# Editing a nanobody against a BamD-like protein

The target is a bacterial outer membrane lipoprotein BamD-like domain-containing protein.

Target sequence: MSLSIEPIHPAAVQVPPKKEQPRDESKEHLLAGQRLLSMGQYDASVKEYLRVLSIAPNKPPGDEASFAIGLIYAYPKYSKKDHSKAVSSLTRIIKDYPHSNWSGHAKILLDLIQDNERLRRISAEATHENEKLKNMIEQSKKVDLEIEEKKREKAR

Starting nanobody, numbered sequentially along the chain: QVQLVESGGSLVQPGGSLRLSCAASGRTLDIQSMGWFRQAPGKEREFVAAIEFFDGSINYADSAKGRFTLSRDNTKNTVYLQMNSLKPDDTAVYYCAASDDLDPITEASEDDYWGQGTQVTVSS

This is the structural model for those sequences.
């Protein structure tokens, strides 16, 4: 009697059913989104979190997924960063999950994002005004030179 | 993988109204946006309107603003284009498009999903 038993044969017997229910598919996509985010693969991470929302739109872990999406869209180094989408995602948590711990996190992050945007606008306006003043000073210098040139011409 | 079925194209008189619908079926879980393009004879396919599923934002082409309204059935992957004050210039085949890309769908792409089109004719 000859037994050809390999230690890996238990894995070959594990052919799961075509349809695995009630596995928590939303949790699996949440974990995948977390791994992808840690690897800096932001597009793929957002898509995994969006799958969580498609599966569980009105219950956990949809609150955590929405927070992660908002965080990624707010991230300055994300090539598809989008202030409006970040605010929308975080605002939705506050409205739809008022008792979730993620609602508290979302409020804090939303405040930080909005403060950062306000500071960017103030800085941009200050820079613009500074350029205007520089141009006015340069124009004033040109007029002064023209007046001095005219004085020299008259003095012969 | 994703199938788009347009309906509602018809012959209407100038000034009339028409409502187009597009239903997505198949693997719709990853669809991020849906919209409408149109192509008149001898012209390039042009953007009309699209909705982003994530935040519900809608973009309209200049030619559609004020006359056309895009809407979505939140419980289904179905979008509607209500077209009012129709002009002969609106005559075209209207195509439904869907995308799983995170970028807004405002230009035609071979990587998007497309329906077969529905004819809209505005003539007296």
């Amino acid at each position: 009697m000859s037994l050809s038993i390999e230690p890996i044969h238990p894995a070959a017997v594990q052919v799961p059913p075509k349809k695995e229910q009630p596995r928590d598919e939303s949790k699996e996509h949440l974990l995948a989104g977390q791994r992808l985010l840690s690897m800096g693969q932001y597009d793929a991470s957002v898509k995994e979190y969006l799958r969580v929302l498609s599966i569980a739109p009105n219950k956990p872990p949809g609150d955590e997924a929405s927070f992660a999406i908002g965080l990624i869209y707010a991230y300055p180094k994300y090539s598809k960063k989008d202030h409006s989408k970040a605010v929308s995602s975080l605002t939705r948590i506050i409205k739809d999950y008022p008792h979730s711990n993620w609602s508290g996190h979302a409020k804090i992050l939303l405040d930080l994002i909005q403060d950062n945007e306000r500071l960017r606008r103030i800085s941009a306006e200050a820079t613009h005004e500074n350029e205007k003043l520089k141009n006015m000073i340069e124009q004033s210098k040109k007029v002064d030179l023209e007046i001095e040139e005219k004085k020299r011409e008259k003095a012969r | 993988q994703v199938q788009l079925v347009e309906s509602g194209g018809s012959l209407v008189q100038p000034g009339g109204s028409l409502r187009l619908s597009c239903a997505a079926s198949g693997r719709t879980l990853d669809i991020q946006s849906m919209g409408w393009f149109r192509q008149a004879p001898g012209k390039e396919r042009e953007f009309v309107a699209a909705i982003e599923f994530f935040d519900g934002s809608i973009n309209y082409a200049d030619s559609a603003k004020g006359r056309f309204t895009l809407s979505r059935d939140n419980t289904k992957n179905t979008v509607y284009l209500q077209m009012n004050s129709l002009k002969p210039d609106d005559t075209a085949v209207y195509y439904c498009a869907a995308s799983d890309d995170l970028d807004p769908i405002t230009e035609a792409s071979e990587d998007d999903y497309w329906g077969q089109g529905t004819q809209v004719t505005v003539s007296s």

All structures and outcomes here come from computational prediction, not from measurement.

## CDR3 and CDR2 at the target surface

The likely effect of Asp103Asn is weaker binding than in the starting design. The binder's Asp103, in CDR3, rests against Lys80 in a target loop and forms a salt bridge with it. Asparagine has nearly the same shape but no charge, and with it the complex has no reliable predicted pose. That suggests the negative charge matters here.

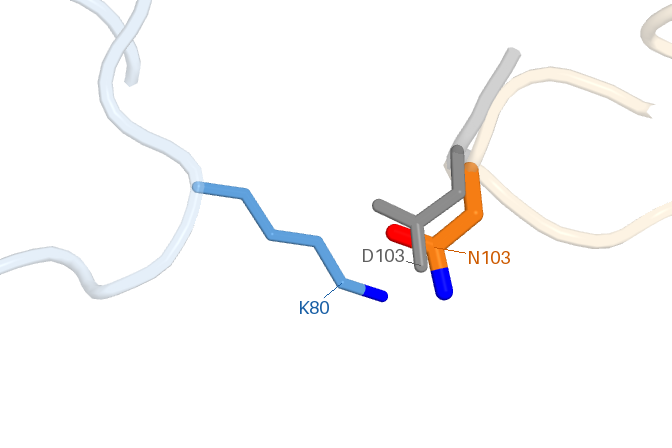
Asp103Asn beside target Lys80, with the old side chain in gray, the new one in orange and target residues in blue. Each close-up shows one of several predicted models, with close polar atoms joined by dashes; some don't hold up in repeat predictions, and the text doesn't count them.

With Phe54Leu + Leu102Phe, the target is predicted to be bound far less well than by the starting design. The binder's Phe54, in CDR2, lies against target Leu50, Ile69, Tyr73, Lys85 and Ser89, with a backbone hydrogen bond to Arg92. Its Leu102, in CDR3, sits on target Asp43, Val46 and Lys47. The variant cannot be placed with confidence, and this pairing does not reveal how much each edit contributes.

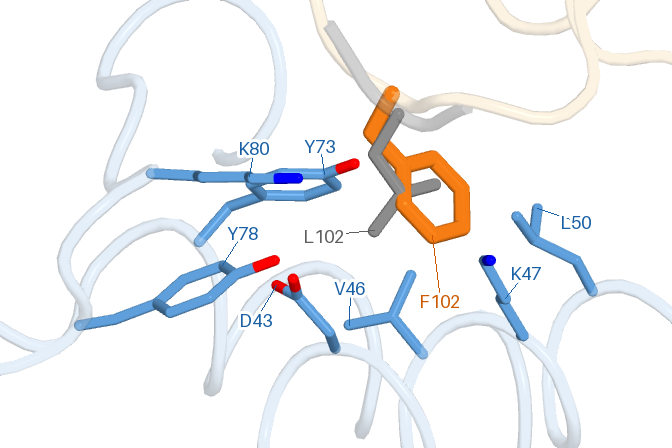
Leu102Phe laid onto the earlier design's pose, near target Asp43, Val46 and Lys47.

Leu102Val is predicted to weaken binding. The shorter valine keeps target Val46 but loses Asp43 and Lys47, and the pose shifts. The binder's Gln32 now meets target Leu50 and its Asp100 pairs with Lys47, but Phe54 leaves target Tyr73 and Asp101 loses a salt bridge to Lys80. Leucine's reach seems to help hold the binder in place.

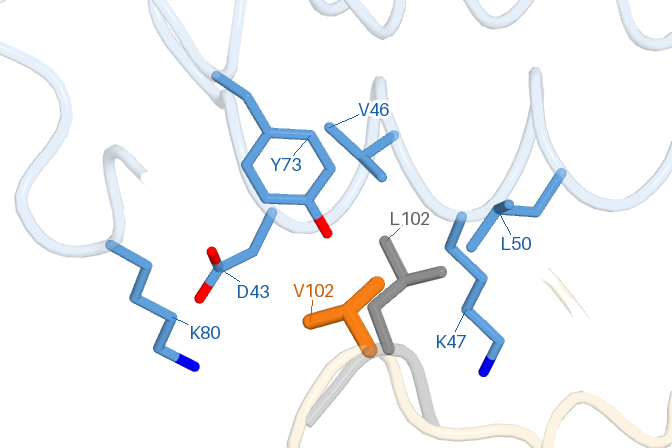
Leu102Val near target Asp43, Val46 and Lys47, with the old binder laid onto the new pose.

For Phe54Gln, the prediction is that binding worsens greatly. A flexible, polar amide replaces the CDR2 ring, and no dependable pose emerges. Glutamine is probably a poor partner for the nonpolar surface of target Leu50 and Ile69.

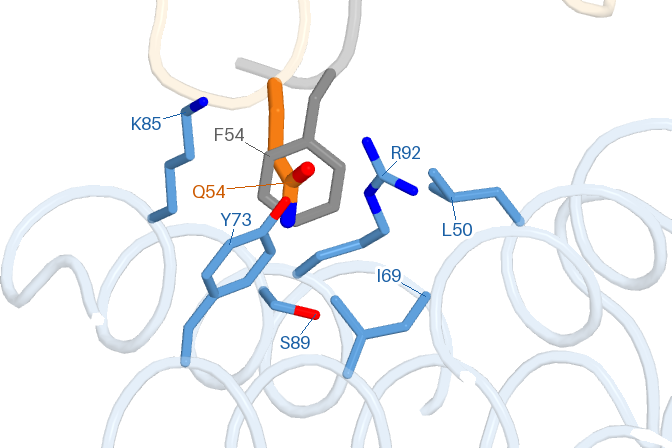
Phe54Gln among target Leu50, Ile69, Tyr73, Lys85, Ser89 and Arg92.

Carrying Ile105Leu, the binder is expected to bind about as well as the starting design. Neither side chain at this CDR3 position makes lasting contact with the target, which fits the neutral result. The edit is not kept, and the starting design remains the best so far.

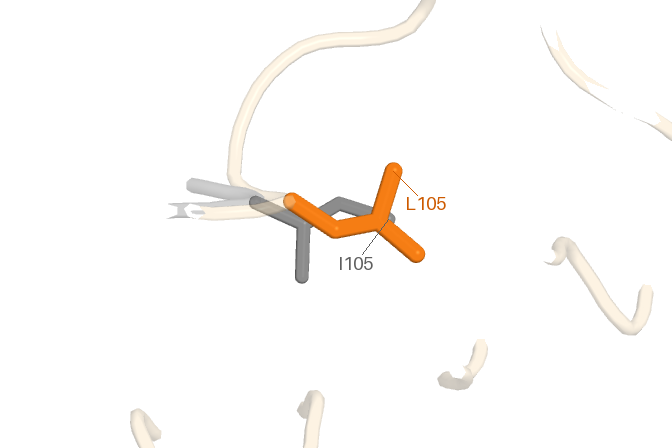
Ile105Leu, with no target residue close enough to be drawn.

## CDR1 and the neighboring loops

Gln32Ile comes out with improved predicted affinity. In CDR1, the binder's Gln32 only grazes target Leu50, whereas isoleucine settles against both Leu50 and Lys47. Nearby, the binder's Leu29 gains contact with target Arg51 and Ile55. A branched hydrocarbon plausibly suits this spot because both leucine and the stem of a lysine offer nonpolar surface. The edit is carried forward into the best design so far.

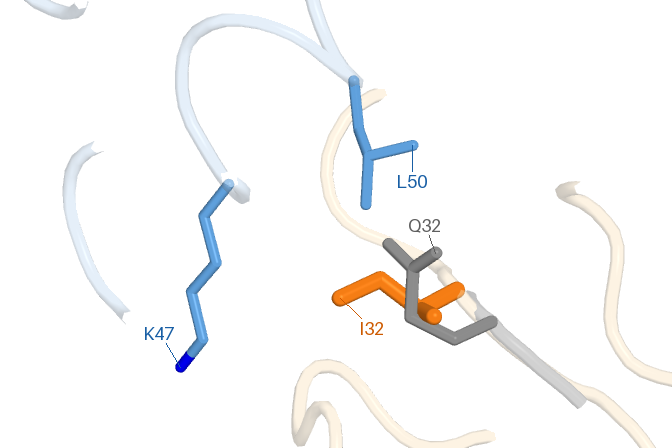
Gln32Ile beside target Lys47 and Leu50.

Leu29Asp is likely to make binding weaker. The binder's Leu29 rests on target Arg51 and Ile55, but aspartate holds no steady contact, and the binder's Ile32 also loses target Lys47. A nearby arginine might seem to invite an acid, yet this CDR1 position appears to depend on nonpolar packing.

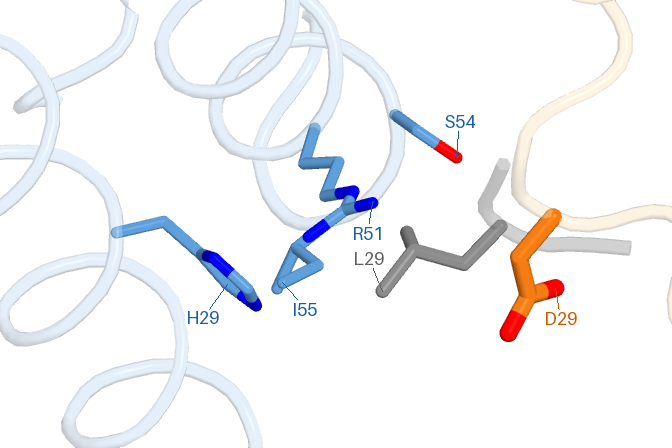
Leu29Asp near target His29, Arg51, Ser54 and Ile55.

Following Phe54Glu + Leu102His, the target is expected to be bound much more weakly than by the best design so far. The binder trades its ring on target Leu50 and Ile69 for an acid, and its leucine on Val46 for a polar ring. The predicted pose becomes uncertain. Lost hydrophobic packing is a plausible cause, but the two edits cannot be separated here.

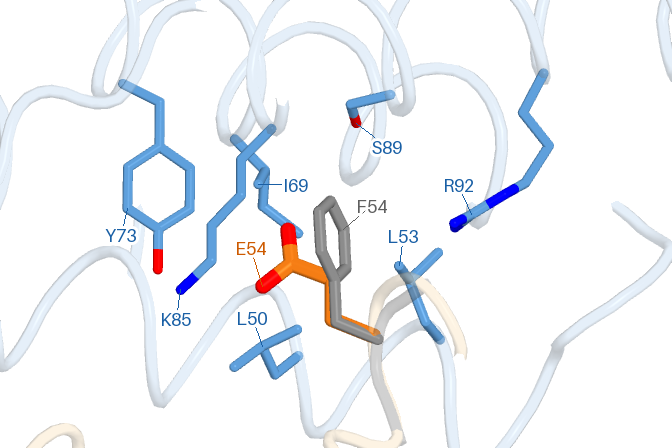
Phe54Glu laid onto the earlier design's pose, near target Leu50, Ile69 and Arg92.

Asp30Trp sharply weakens predicted binding. The binder's Asp30, in CDR1, forms a salt bridge with target Arg51. Tryptophan removes the charge and adds a great deal of bulk, leaving no trustworthy pose. Either change could be responsible.

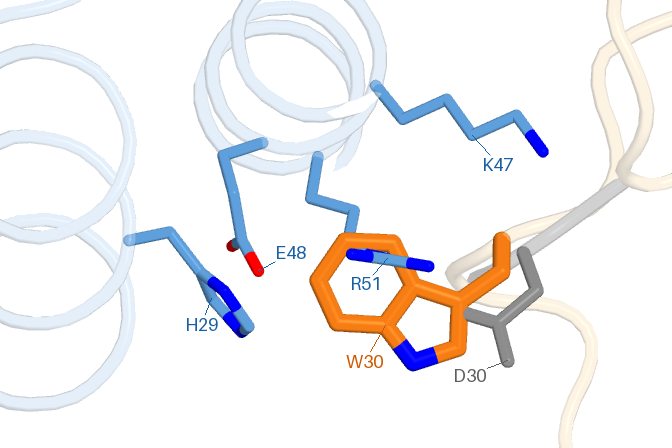
Asp30Trp laid onto the earlier design's pose, near target His29, Lys47, Glu48 and Arg51.

When the edit is Leu102Phe alone, modelled binding worsens greatly. Leucine's fit against target Asp43, Val46 and Lys47 gives way to a complex that cannot be placed reliably. This edit could therefore account for the earlier result with Phe54Leu + Leu102Phe by itself. Since valine also falls short, the site seems to select for size and shape as well as hydrophobicity.

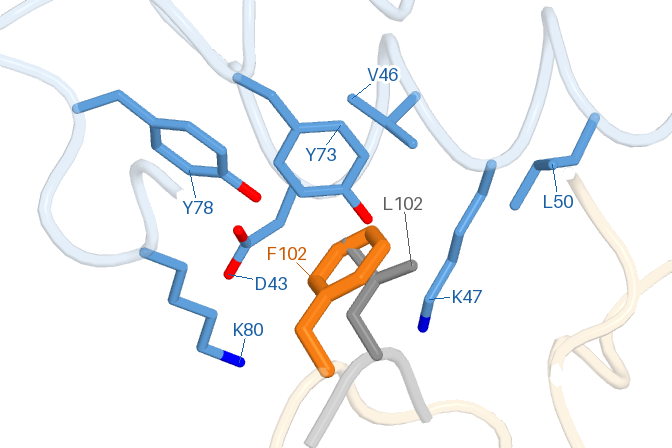
Leu102Phe near target Asp43, Val46, Lys47 and Leu50.

With Phe54His, the binder is predicted to bind less well than the best design so far. Histidine keeps target Leu50, Lys85 and the backbone hydrogen bond to Arg92, but loses Ile69 and Ser89. The binder's Asp55 gains packing and a hydrogen bond with target Ser88, while its Leu29 loses Arg51. A ring seems to preserve the pose better than glutamine does, though this smaller, more polar one covers less of the site.

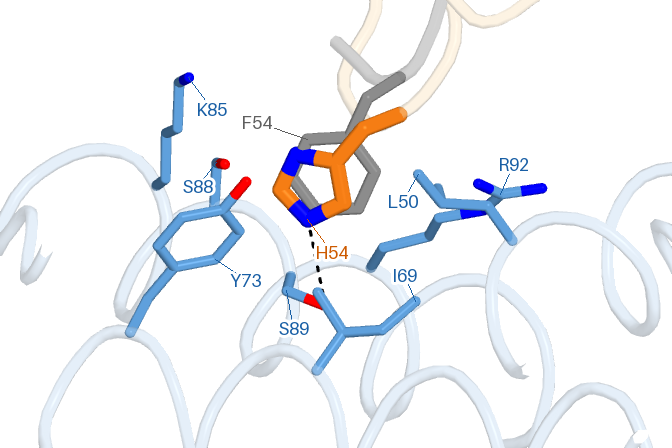
Phe54His among target Leu50, Ile69, Lys85, Ser88, Ser89 and Arg92.

Asp30Leu shows diminished predicted affinity. The salt bridge to target Arg51 disappears, and leucine merely brushes that residue. The loss is smaller than with tryptophan, which suggests that the charge is valuable and that large bulk carries a further cost.

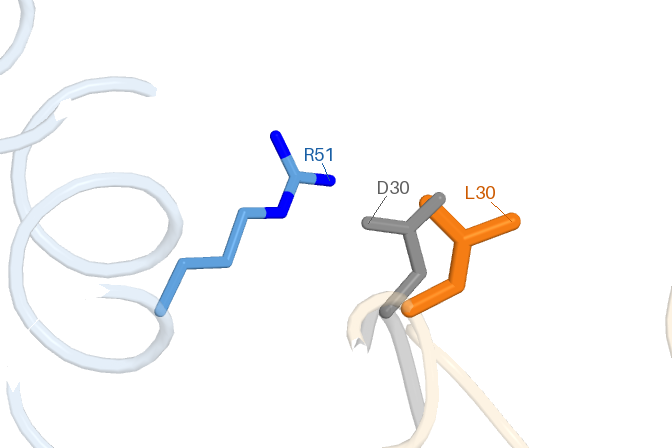
Asp30Leu beside target Arg51.

The likely effect of Phe54Trp is binding that is neither stronger nor weaker. Tryptophan retains target Leu50, Lys85, Ser89 and the backbone hydrogen bond to Arg92. It loses Ile69, while the binder's Leu29 picks up target His29. The site apparently tolerates a larger aromatic without rewarding it, and Phe54 stays.

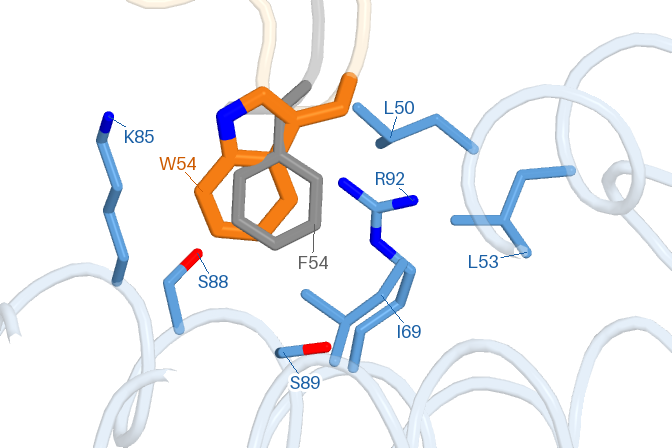
Phe54Trp among target Leu50, Leu53, Ile69, Lys85, Ser89 and Arg92.

## Around the target's lysines

After Asp103Trp, the target is predicted to be bound far more weakly than by the best design so far. The CDR3 acid that pairs with target Lys80 becomes a large neutral ring, and no convincing pose remains. As with asparagine, the missing charge is a likely cause, and the added bulk may explain the steeper drop.

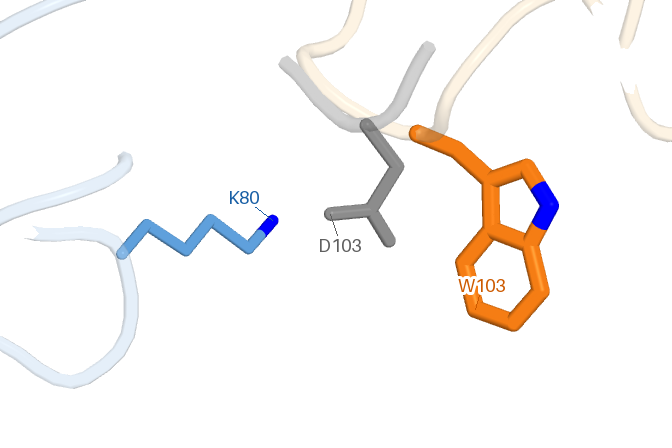
Asp103Trp laid onto the earlier design's pose, beside target Lys80.

Asp55Phe is predicted to strengthen binding. The binder's Asp55, in CDR2, makes only glancing contact with target Lys85, Ser88 and Arg92, whereas phenylalanine lies against Tyr73 and Lys85. The binder's Phe54 gives up Lys85, its Glu52 gains a salt bridge to that lysine, and its Leu29 reaches target His29. The inference is that a ring makes better use of this surface than a loosely engaged acid does. This edit joins Gln32Ile in the best design so far.

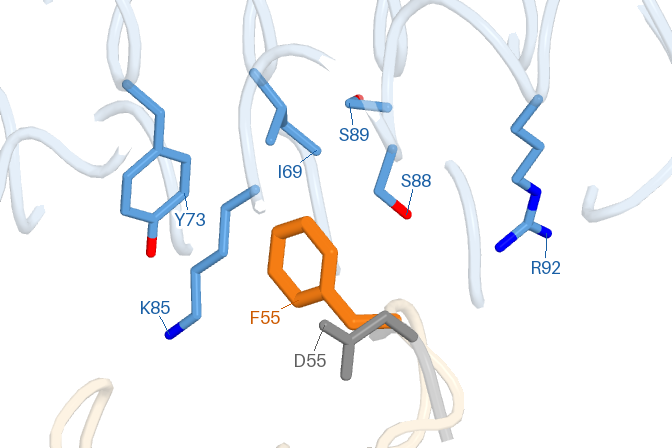
Asp55Phe near target Ile69, Tyr73, Lys85, Ser88 and Arg92.

For Asp103Trp, now in the design with Phe55, the computed result is that binding worsens greatly. The acid paired with target Lys80 is again removed, and the pose is again unresolved. The added packing in CDR2 does not appear to make this CDR3 salt bridge dispensable.

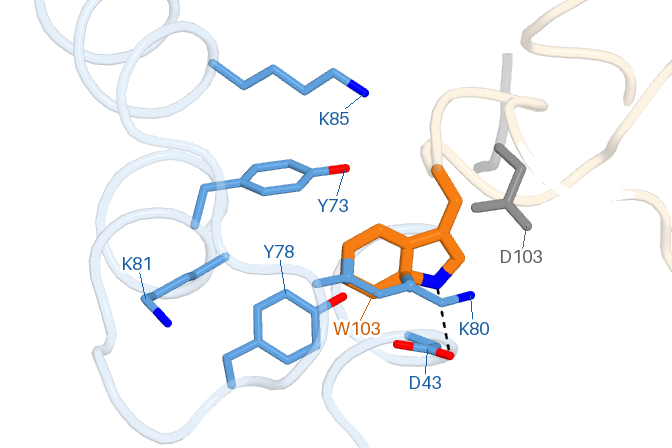
Asp103Trp near target Tyr78, Lys80 and Lys81.

Carrying Leu102Arg, the binder is expected to bind far less well than the best design so far. Arginine could in principle pair with target Asp43, but the variant has no reliable pose. Its long, charged side chain probably suits neither the nonpolar Val46 nor the positive Lys47, both of which leucine contacts.

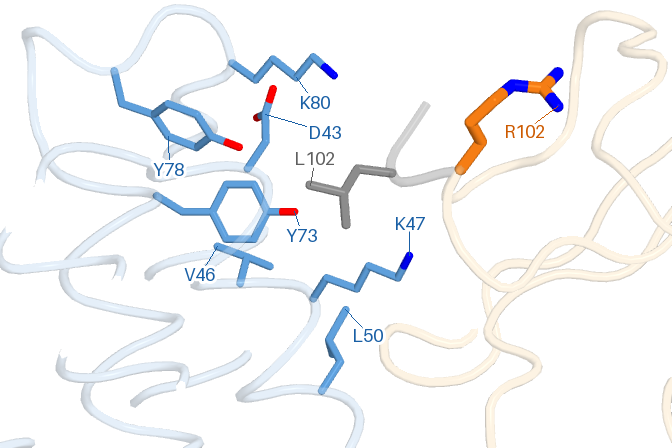
Leu102Arg near target Asp43, Val46, Lys47 and Lys80.

## CDR1 and CDR2 against the target helices

Leu29Val + Phe54Tyr gives improved predicted affinity over the best design so far. In CDR1, valine keeps target Arg51 and Ile55 but lets go of His29. In CDR2, tyrosine preserves phenylalanine's packing against target Leu50, Leu53, Ile69, Ser89 and Arg92, along with the backbone hydrogen bond to Arg92. It also adds hydrogen bonds to target Ser66 and Ser89. Those bonds are an appealing explanation, but neither edit is tested alone, so the gain belongs to the pair. Both are kept.

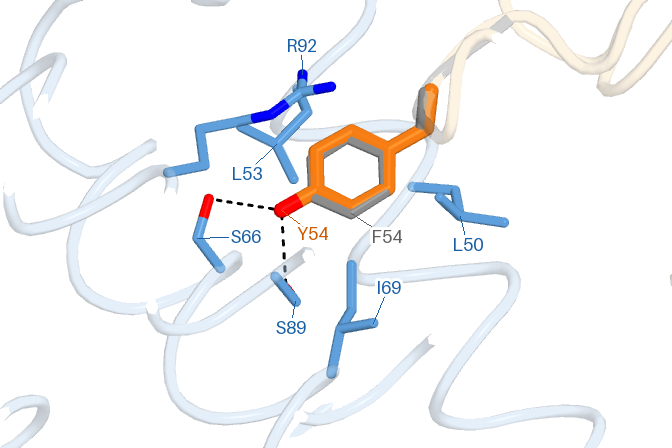
Phe54Tyr among target Leu50, Leu53, Ser66, Ile69, Ser89 and Arg92.

## The whole interface

The best design overall carries Leu29Val + Gln32Ile + Phe54Tyr + Asp55Phe. It is predicted to bind far better than the starting nanobody, and its interface is modelled with confidence.

Final sequence: QVQLVESGGSLVQPGGSLRLSCAASGRTVDIISMGWFRQAPGKEREFVAAIEFYFGSINYADSAKGRFTLSRDNTKNTVYLQMNSLKPDDTAVYYCAASDDLDPITEASEDDYWGQGTQVTVSS

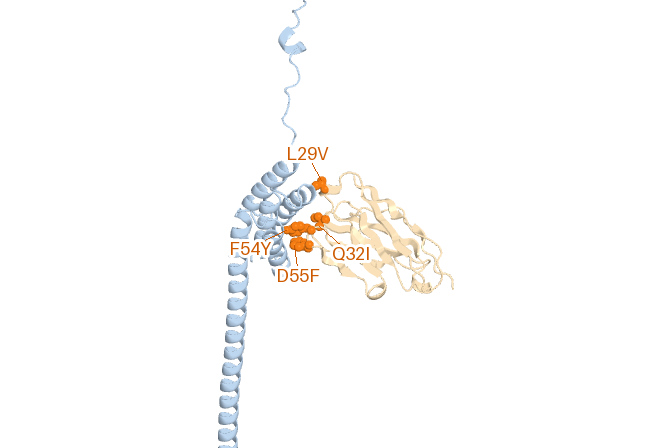
The final complex, with the target in pale blue, the binder in pale orange and side chains that differ from the start as orange spheres.

## What this target wants from a binder

In CDR2, the predictions favor a substantial aromatic ring at binder position 54, against target Leu50, Leu53 and Ile69. Phenylalanine and tryptophan perform similarly, and tyrosine, which also hydrogen-bonds to target Ser66 and Ser89, appears in the best design. Phenylalanine is favored at binder position 55, against target Tyr73 and Lys85.

In CDR1, they favor aliphatic side chains: isoleucine at binder position 32 on target Leu50, and valine or leucine at 29 on target Arg51 and Ile55. In CDR3, leucine at binder position 102 fits target Asp43, Val46 and Lys47 better than any replacement tried.

Around this packing, the predictions favor keeping the binder's Asp30 paired with target Arg51 and its Asp103 with target Lys80. The final model also has salt bridges from binder Arg27 to target Glu25 and from binder Glu52 to target Lys85, plus a backbone hydrogen bond between binder Asp100 and target Lys47, though no edit tests those binder positions.

The predictions argue against removing the binder's acids at 30 and 103, especially for tryptophan. They also disfavor glutamine or histidine at 54, aspartate at 29, and smaller, aromatic or positively charged replacements at 102. A positive target residue nearby is not reason enough to choose an acid: at binder positions 29 and 55, a nonpolar side chain is predicted to do better.